# Substitutions in a minibinder against GL20141

The target was GL20141, from Endopterygota.

Target sequence: MSMNWALYWGIMWVLSEPITEVIGGPDLHINKGSTINLTCIVKFAPEPPPTVSWSHNREVINFDSPRGGISLVTEKGVLTTSRLLVQKAIQEDEGLYTCAPSNANPTSVRVHIVDGK

Starting binder sequence: SEIARLKRQMSNLMNELARDVAEARRLSAMIRKSSGQRAAMLRRMDRNVMARVRPKAKRLKSLMAQLARAQQ

Structure prediction before any mutation:
């Protein structure tokens, strides 16, 4: 019985390439005063990422900042989801949000705040 | 023989994994274009597929290790 080694290595290759995606990208439009709700999905990682971090315009988000209303819920598993919530959006919340799992490549979404010319 | 049995088990598992991985990739594409309740439904389906994939991938790696030892 001969083995289909091309299939074996093809399967192993796909399973070794973690995927990070943010729902609704690449551009999200959020009304001023409403909640920014970003969902990041990680799959095909060899194990659930130990950490999932978020940054805004290349600065790691400080959940203890005086701005308040920033929270994170991460559910680890065969499909890991990380949700960043930024309540009462203001113009300063606009910009590039990046989801960075510790064991996969990061992915970004650009958030636009509307009605705040 | 042990080698023939291992090769048969690996072949069957590879066929199952190929189908599951293809389904998981289709779900990723659909989720990227989705929102709201549809995205939640697709994530549940994707989680179920990935729950099938993970143990099969682990078993395939184990069978490969067993095959390598049997061929020494």
């Amino acid at each position: 019985m001969s083995m289909n080694w091309a299939l074996y290595w093809g399967i192993m290759w796909v399973l070794s390439e973690p995927i990070t995606e943010v729902i609704g990208g690449p551009d999200l439009h959020i009304n001023k005063g409403s909640t920014i709700n970003l969902t990041c999905i990680v799959k095909f990682a060899p194990e659930p990422p130990p950490t999932v971090s978020w940054s805004h315009n290349r600065e790691v988000i400080n959940f203890d900042s005086p701005r308040g209303g920033i929270s994170l819920v991460t559910e680890k598993g065969v499909l890991t989801t990380s949700r960043l919530l930024v309540q009462k959006a203001i113009q300063e919340d606009e910009g590039l949000y990046t989801c960075a799992p510790s064991n996969a490549n990061p992915t970004s979404v650009r958030v636009h705040i509307v009605d705040g010319k | 023989s042990e080698i023939a049995r291992l090769k048969r088990q690996m072949s069957n598992l590879m066929n199952e994994l190929a189908r599951d991985v293809a389904e998981a990739r289709r779900l990723s594409a659909m989720i990227r274009k989705s929102s709201g309740q549809r995205a939640a439904m697709l994530r549940r389906m994707d989680r179920n597929v990935m729950a099938r994939v993970r143990p099969k991938a682990k078993r395939l790696k184990s069978l490969m290790a067993q095959l390598a030892r049997a061929q020494q």

All structures and effects on binding described here were computed from predicted models of the interface, and none was measured.

## Design 1

The binder received M to E at position 14 and D to F at position 46, which together were expected to reduce affinity sharply. M14, in the first helix, had rested against target M3, N4, L7, Y8 and I11, while D46, in the second, had formed a salt bridge with target K43 and touched L79. The variant had no reliable predicted placement. A charge in a largely hydrophobic patch and a broken ion pair were both plausible causes. The starting design remained the baseline.

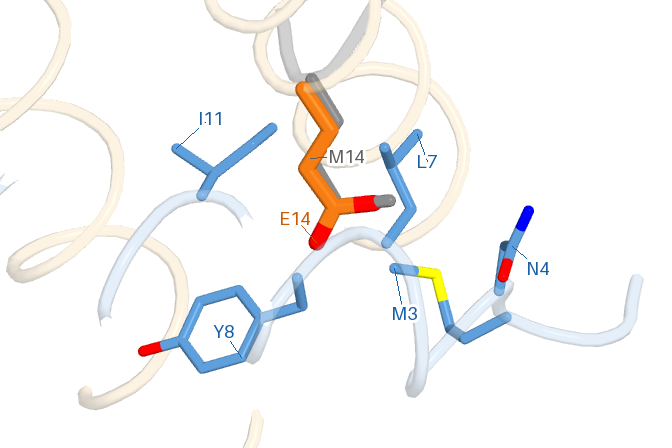
M14E, overlaid on the baseline pose, near target M3, N4, L7, Y8 and I11, with the old side chain gray, the new one orange and target residues blue. Dashes in these pictures mark polar contacts in a single prediction; a bond that most other predictions lack is treated as absent in the text.

## Design 2

On its own, D to E at position 46 was expected to reduce affinity and was not kept. Glutamate preserved the negative charge that had paired with target K43, yet the binding arrangement became uncertain. Its extra methylene may have put the carboxylate in the wrong place.

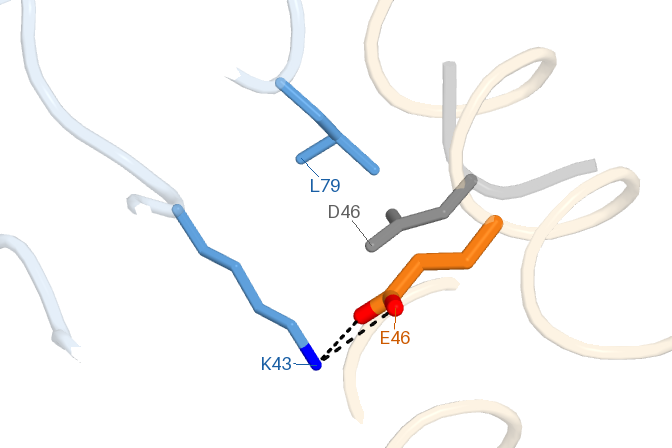
D46E beside target K43 and L79.

## Design 3

Q to G at position 37 and R to K at position 47 left expected affinity about unchanged, so the baseline stood. Neither residue at binder position 37 engaged the target consistently. K47 leaned on target L79 as R47 had, suggesting that either long basic side chain could serve.

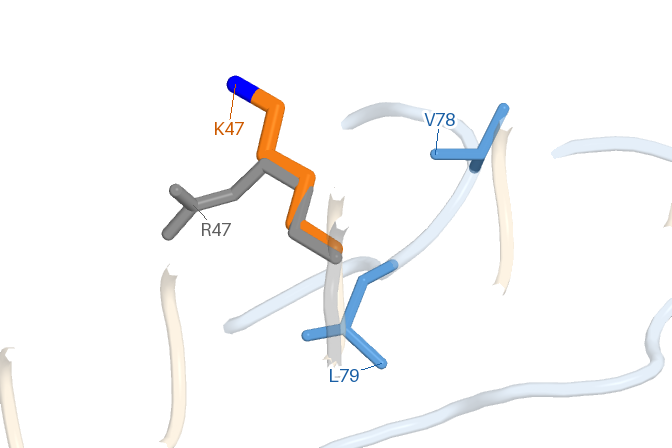
R47K near target V78 and L79.

## Design 4

A large drop in affinity was expected from D to T at position 46, which was discarded. Threonine could not form the salt bridge with target K43, and no dependable pose emerged. Together with design 2, this suggested that both the charge and the reach of aspartate mattered.

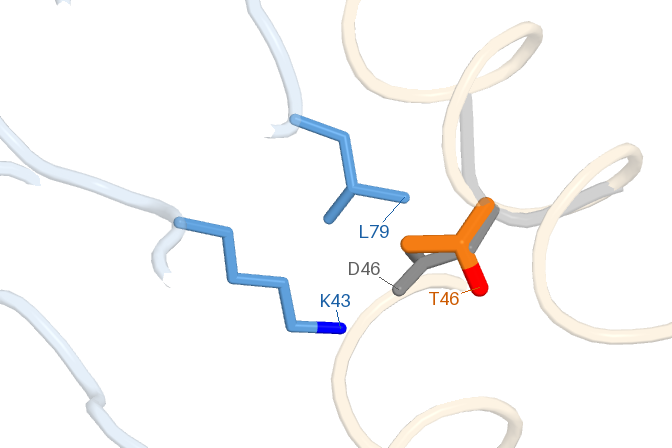
D46T, overlaid on the baseline pose, beside target K43 and L79.

## Design 5

Combining A to D at position 18 with R to I at position 32 was expected to reduce affinity greatly, and neither was retained. Binder A18 had grazed target L7 and I11, and R32 had lain against target E21. The variant could not be placed with confidence. It may have suffered from a carboxylate beside hydrophobic residues, the loss of a positive charge near E21, or both.

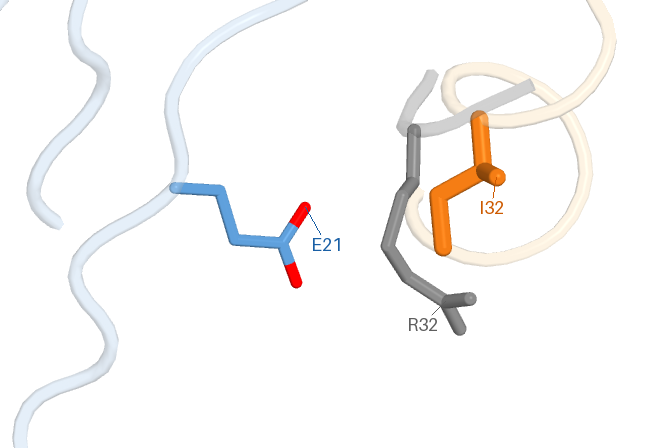
R32I, overlaid on the baseline pose, near target E21.

## Design 6

S to R at position 11 and R to Y at position 43 were together expected to enhance affinity, and both entered the baseline. Binder S11 had only brushed target M1 and M3, whereas R11 settled against M1. Binder R43 had contacted target I23 and I41, while Y43 met I41, L79 and T81. Binder R47 lost its contact with L79. An aromatic ring plausibly suited this mostly nonpolar surface, and arginine's long stem could cover methionine, but the two contributions were not separated.

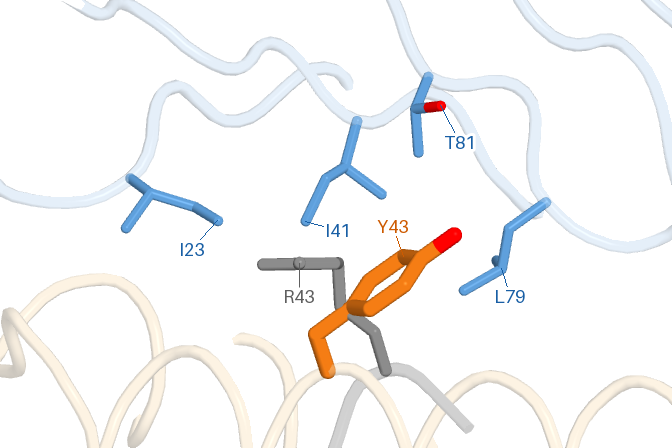
R43Y among target I23, I41, L79 and T81.

## Design 7

With K to P at position 7 and R to V at position 8, affinity was expected to fall steeply, and the baseline was unchanged. Binder K7 had rested on target M3, and R8 had lightly touched M1. The new pose was uncertain. Proline lacks the backbone NH used in helical hydrogen bonds and valine favors helices poorly, so the first helix may have been disturbed.

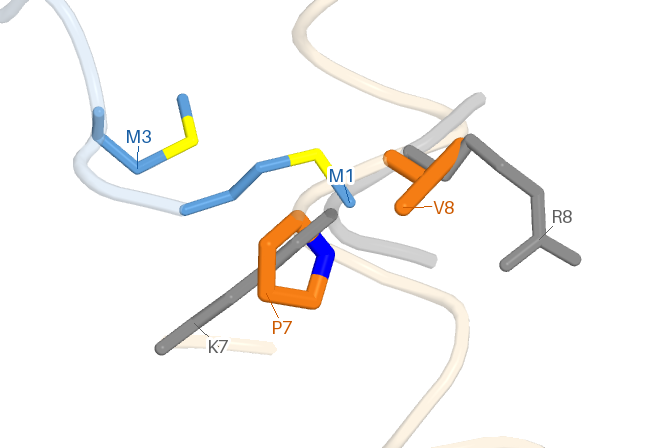
K7P and R8V near target M1 and M3.

## Design 8

M to E at position 14 and Y back to R at position 43 were expected to reduce affinity severely and were dropped. Binder M14 had covered the patch around target L7, Y8 and I11, and Y43 had met I41, L79 and T81. No convincing pose remained. Because the starting design had docked with R43, the glutamate was the likelier cause, although it was never tested alone.

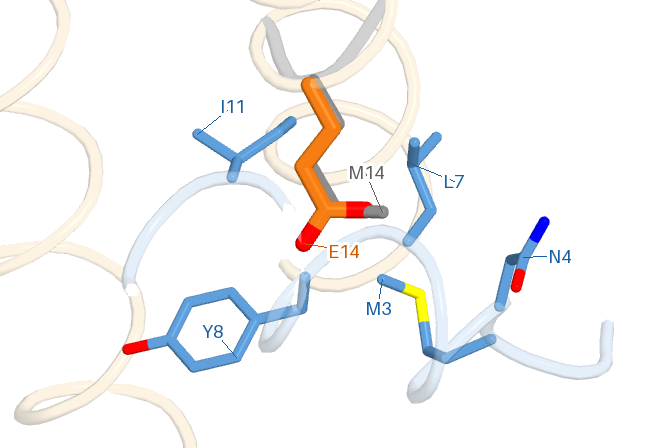
M14E, overlaid on the baseline pose, near target M3, N4, L7, Y8 and I11.

## Design 9

Lower affinity was expected from K to V at position 7, so lysine stayed. Valine still contacted target M3, and binder R47 regained target L79, so the contacts did not explain the decline. As with proline, a weaker preference for helix was one possibility.

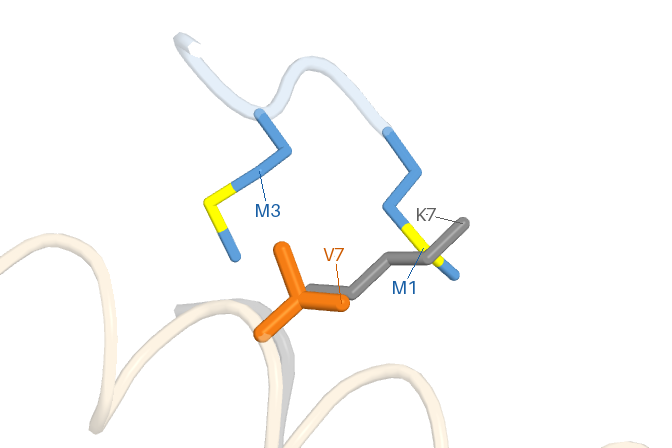
K7V near target M1 and M3.

## Design 10

R to I at position 54 made no appreciable difference to expected affinity and was not adopted here. Binder R54 had lain against target V78 and hydrogen-bonded to its backbone. I54 made no consistent contact, and binder A24 no longer packed against target F44. These interactions apparently contributed little.

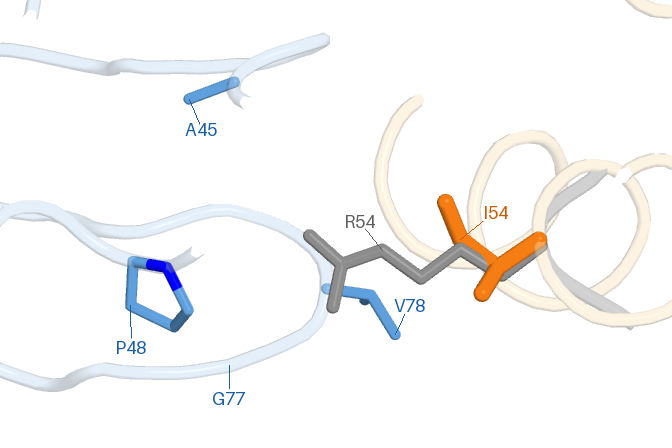
R54I near target A45, P48, G77 and V78.

## Design 11

The substitution M to Y at position 10 was expected to reduce affinity markedly and was set aside. Binder M10 had fitted against target M3 and Y8, but with tyrosine the complex lacked a trustworthy pose. A rigid ring may not have fitted where flexible methionine did.

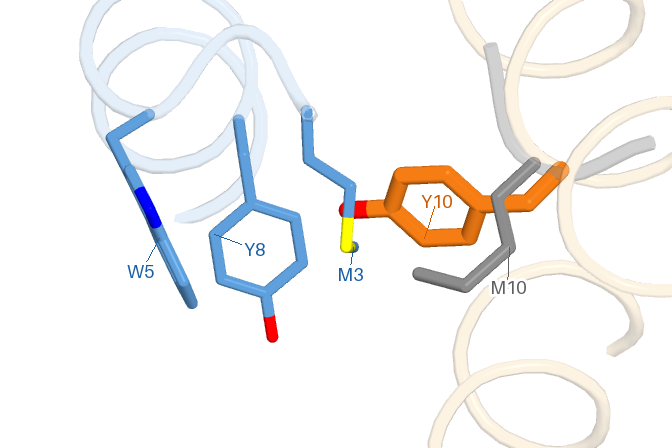
M10Y beside target M3, W5 and Y8.

## Design 12

D to Y at position 46 and M to W at position 64 brought a large expected loss of affinity, leaving the baseline as it was. Binder D46 had paired with target K43, and M64 had nestled against target W5 and Y8. The variant's placement was unreliable. Replacing D46 alone had already been damaging, so this design said little about tryptophan at position 64.

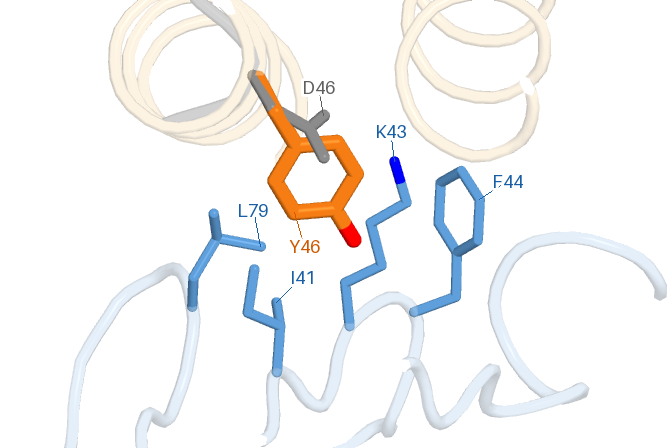
D46Y, overlaid on the baseline pose, near target I41, K43, F44 and L79.

## Design 13

Changing M to V at position 50 was expected to reduce affinity, and methionine was retained. Binder M50 had contacted target F44 and L79, whereas V50 met K43, F44 and V78. Binder R47 regained L79, but binder V21 lost target V14 and binder L60 lost target M12. The shorter, branched side chain may have shifted the binder and loosened its fit along the target's helix.

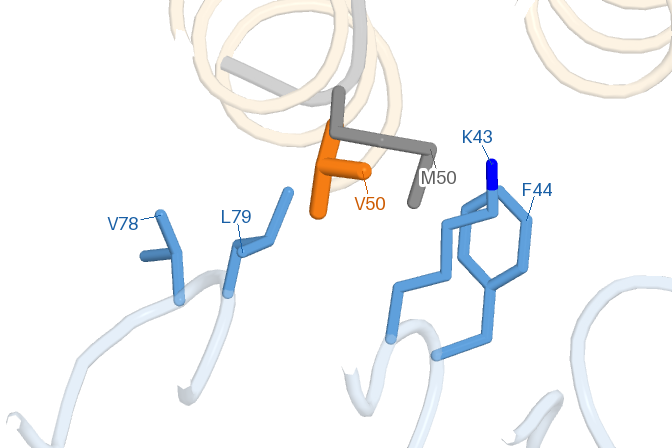
M50V among target K43, F44, V78 and L79.

## Design 14

A to G at position 39 was expected to enhance affinity and was carried into the baseline. Both residues, in the binder's second helix, only skimmed target I23. Binder R47 recovered its contact with target L79, but that had also happened in designs 9 and 13, which fared worse. The contacts therefore gave no clear explanation.

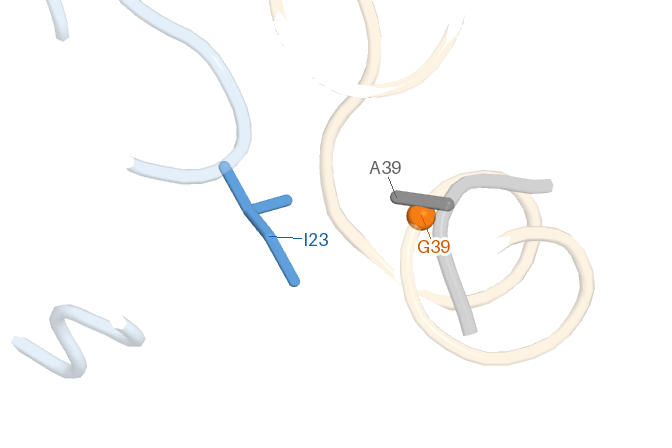
A39G near target I23.

## Design 15

Affinity was expected to drop substantially with M to F at position 10 and K to I at position 61, and neither was kept. Binder M10 had packed against target M3, W5 and Y8, and K61 against target M12. The variant found no secure pose. The result echoed design 11 and was consistent with a poor fit for rings at position 10, though I61 could also have contributed.

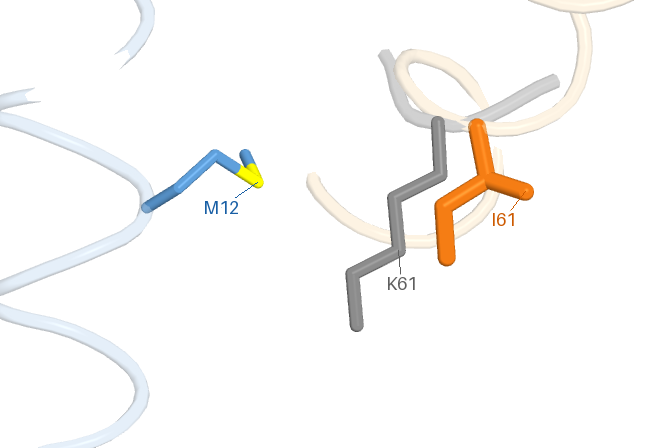
K61I, overlaid on the baseline pose, beside target M12.

## Design 16

R to K at position 8 and L to D at position 60 were expected to reduce affinity strongly, so the baseline held. Binder R8 had touched target M1, and L60 had sat against target Y8 and M12. The docking became uncertain. Placing a carboxylate on that hydrophobic surface seemed more costly than exchanging two basic residues, but the effects were not isolated.

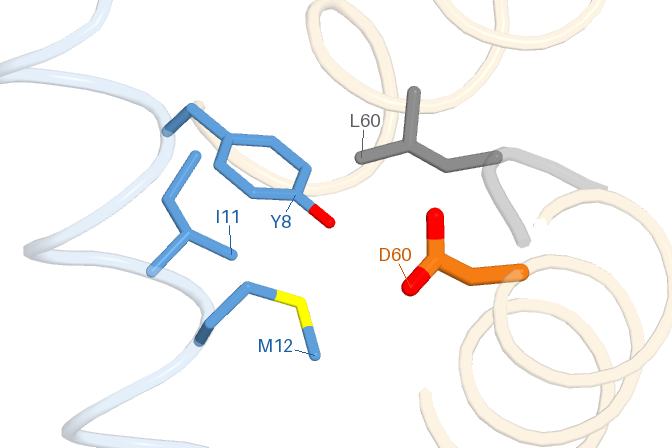
L60D near target Y8, I11 and M12.

## Design 17

For M to H at position 14 with S to T at position 34, the expected reduction in affinity was large, and both were rejected. Binder H14 kept target L7, Y8 and I11 but lost M3 and N4. In the binder's loop, S34 had made a backbone-to-backbone hydrogen bond with target G24, whereas T34 only grazed G24 and G25.

Elsewhere, binder S28 gained a hydrogen bond to target E21 and binder M64 reached target W9, but binder R8 left target M1 and binder D46 came close to the like-charged E21. A more polar residue at position 14, the lost loop bond and charge repulsion could each have outweighed the new contacts.

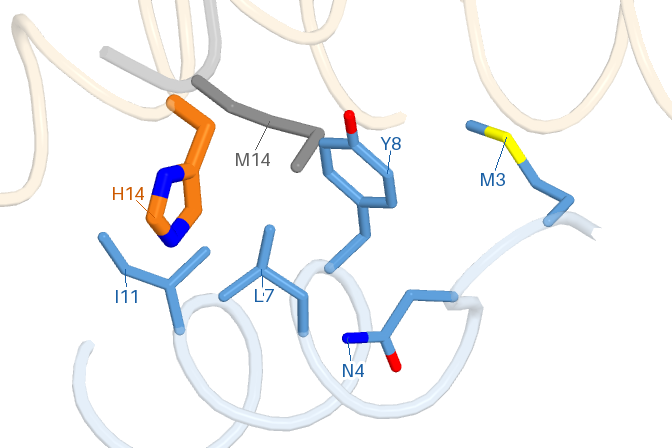
M14H near target M3, N4, L7, Y8 and I11.

## Design 18

L to F at position 17 together with D to W at position 46 was expected to reduce affinity heavily, and the pair was discarded. Binder L17 had rested on target I11, and D46 had contacted target K43 and L79. No credible pose was obtained. Losing the aspartate again offered a sufficient explanation, leaving the effect of F17 unknown.

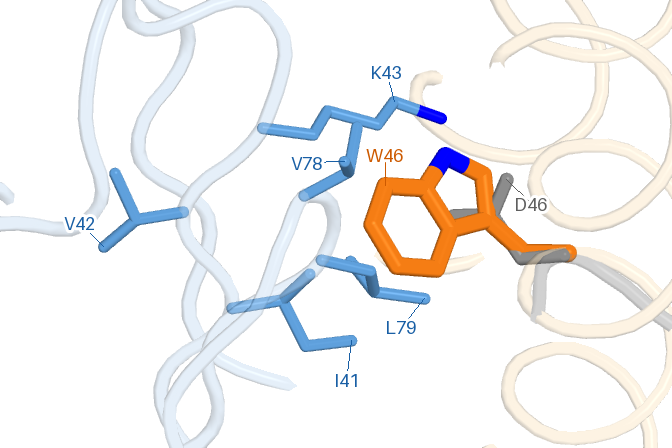
D46W, overlaid on the baseline pose, near target I41, V42, K43, V78 and L79.

## Design 19

A to M at position 4 and R to I at position 54 were expected to enhance affinity, and both joined the baseline. Binder A4 had made no lasting contact, whereas M4 reached target M1. I54 lay against target V78, as R54 had. Since I54 alone had been neutral in design 10, the new methionine pairing was the likelier source of the gain, although that comparison used an earlier baseline.

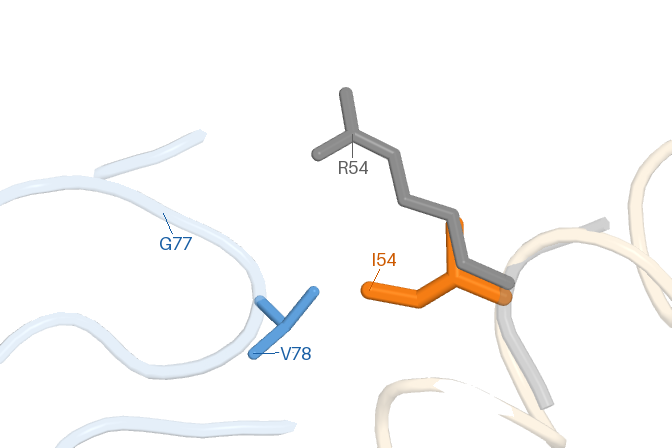
R54I near target G77 and V78.

## The overall best design

Design 19 was the best, with a confidently modelled interface and much higher expected affinity than the start. It carried A to M at position 4, S to R at 11, A to G at 39, R to Y at 43 and R to I at 54.

Final binder sequence: SEIMRLKRQMRNLMNELARDVAEARRLSAMIRKSSGQRGAMLYRMDRNVMARVIPKAKRLKSLMAQLARAQQ

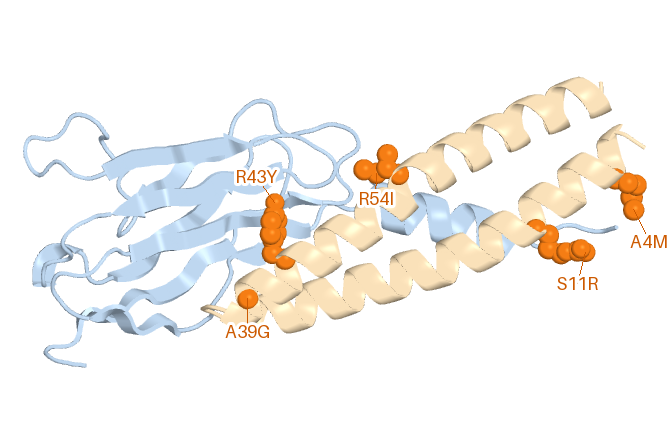
The final complex, with the target pale blue, the binder pale orange and the side chains that differ from the start as orange spheres.

## What the predictions favored against this target

Along the target's N-terminal region and helix, the predictions favored aliphatic side chains. Binder M10, M14, L17, L60 and M64 covered target W5, L7, Y8, I11 and M12, while the long side chains of binder M4, K7, R8 and R11 gathered around target M1 and M3.

On the target's strands and loops, the clearest preference was for binder D46 opposite target K43, since even glutamate fared worse. Around it, binder Y43 met target I41, L79 and T81, and binder M50, preferred to valine, met K43, F44 and L79. Binder R32 paired with target E21, and S34 bonded to the backbone of target G24, though neither was varied alone. Glycine was preferred to alanine at binder position 39 for unclear reasons, and positions 37, 47 and 54 tolerated the changes tried.

The predictions argued against replacing D46, placing a ring at position 10, or putting valine at 7 or 50. Less directly, because the evidence came from paired substitutions, they also disfavored proline at 7, histidine at 14, and acidic residues facing the target's hydrophobic helix at 14, 18 or 60.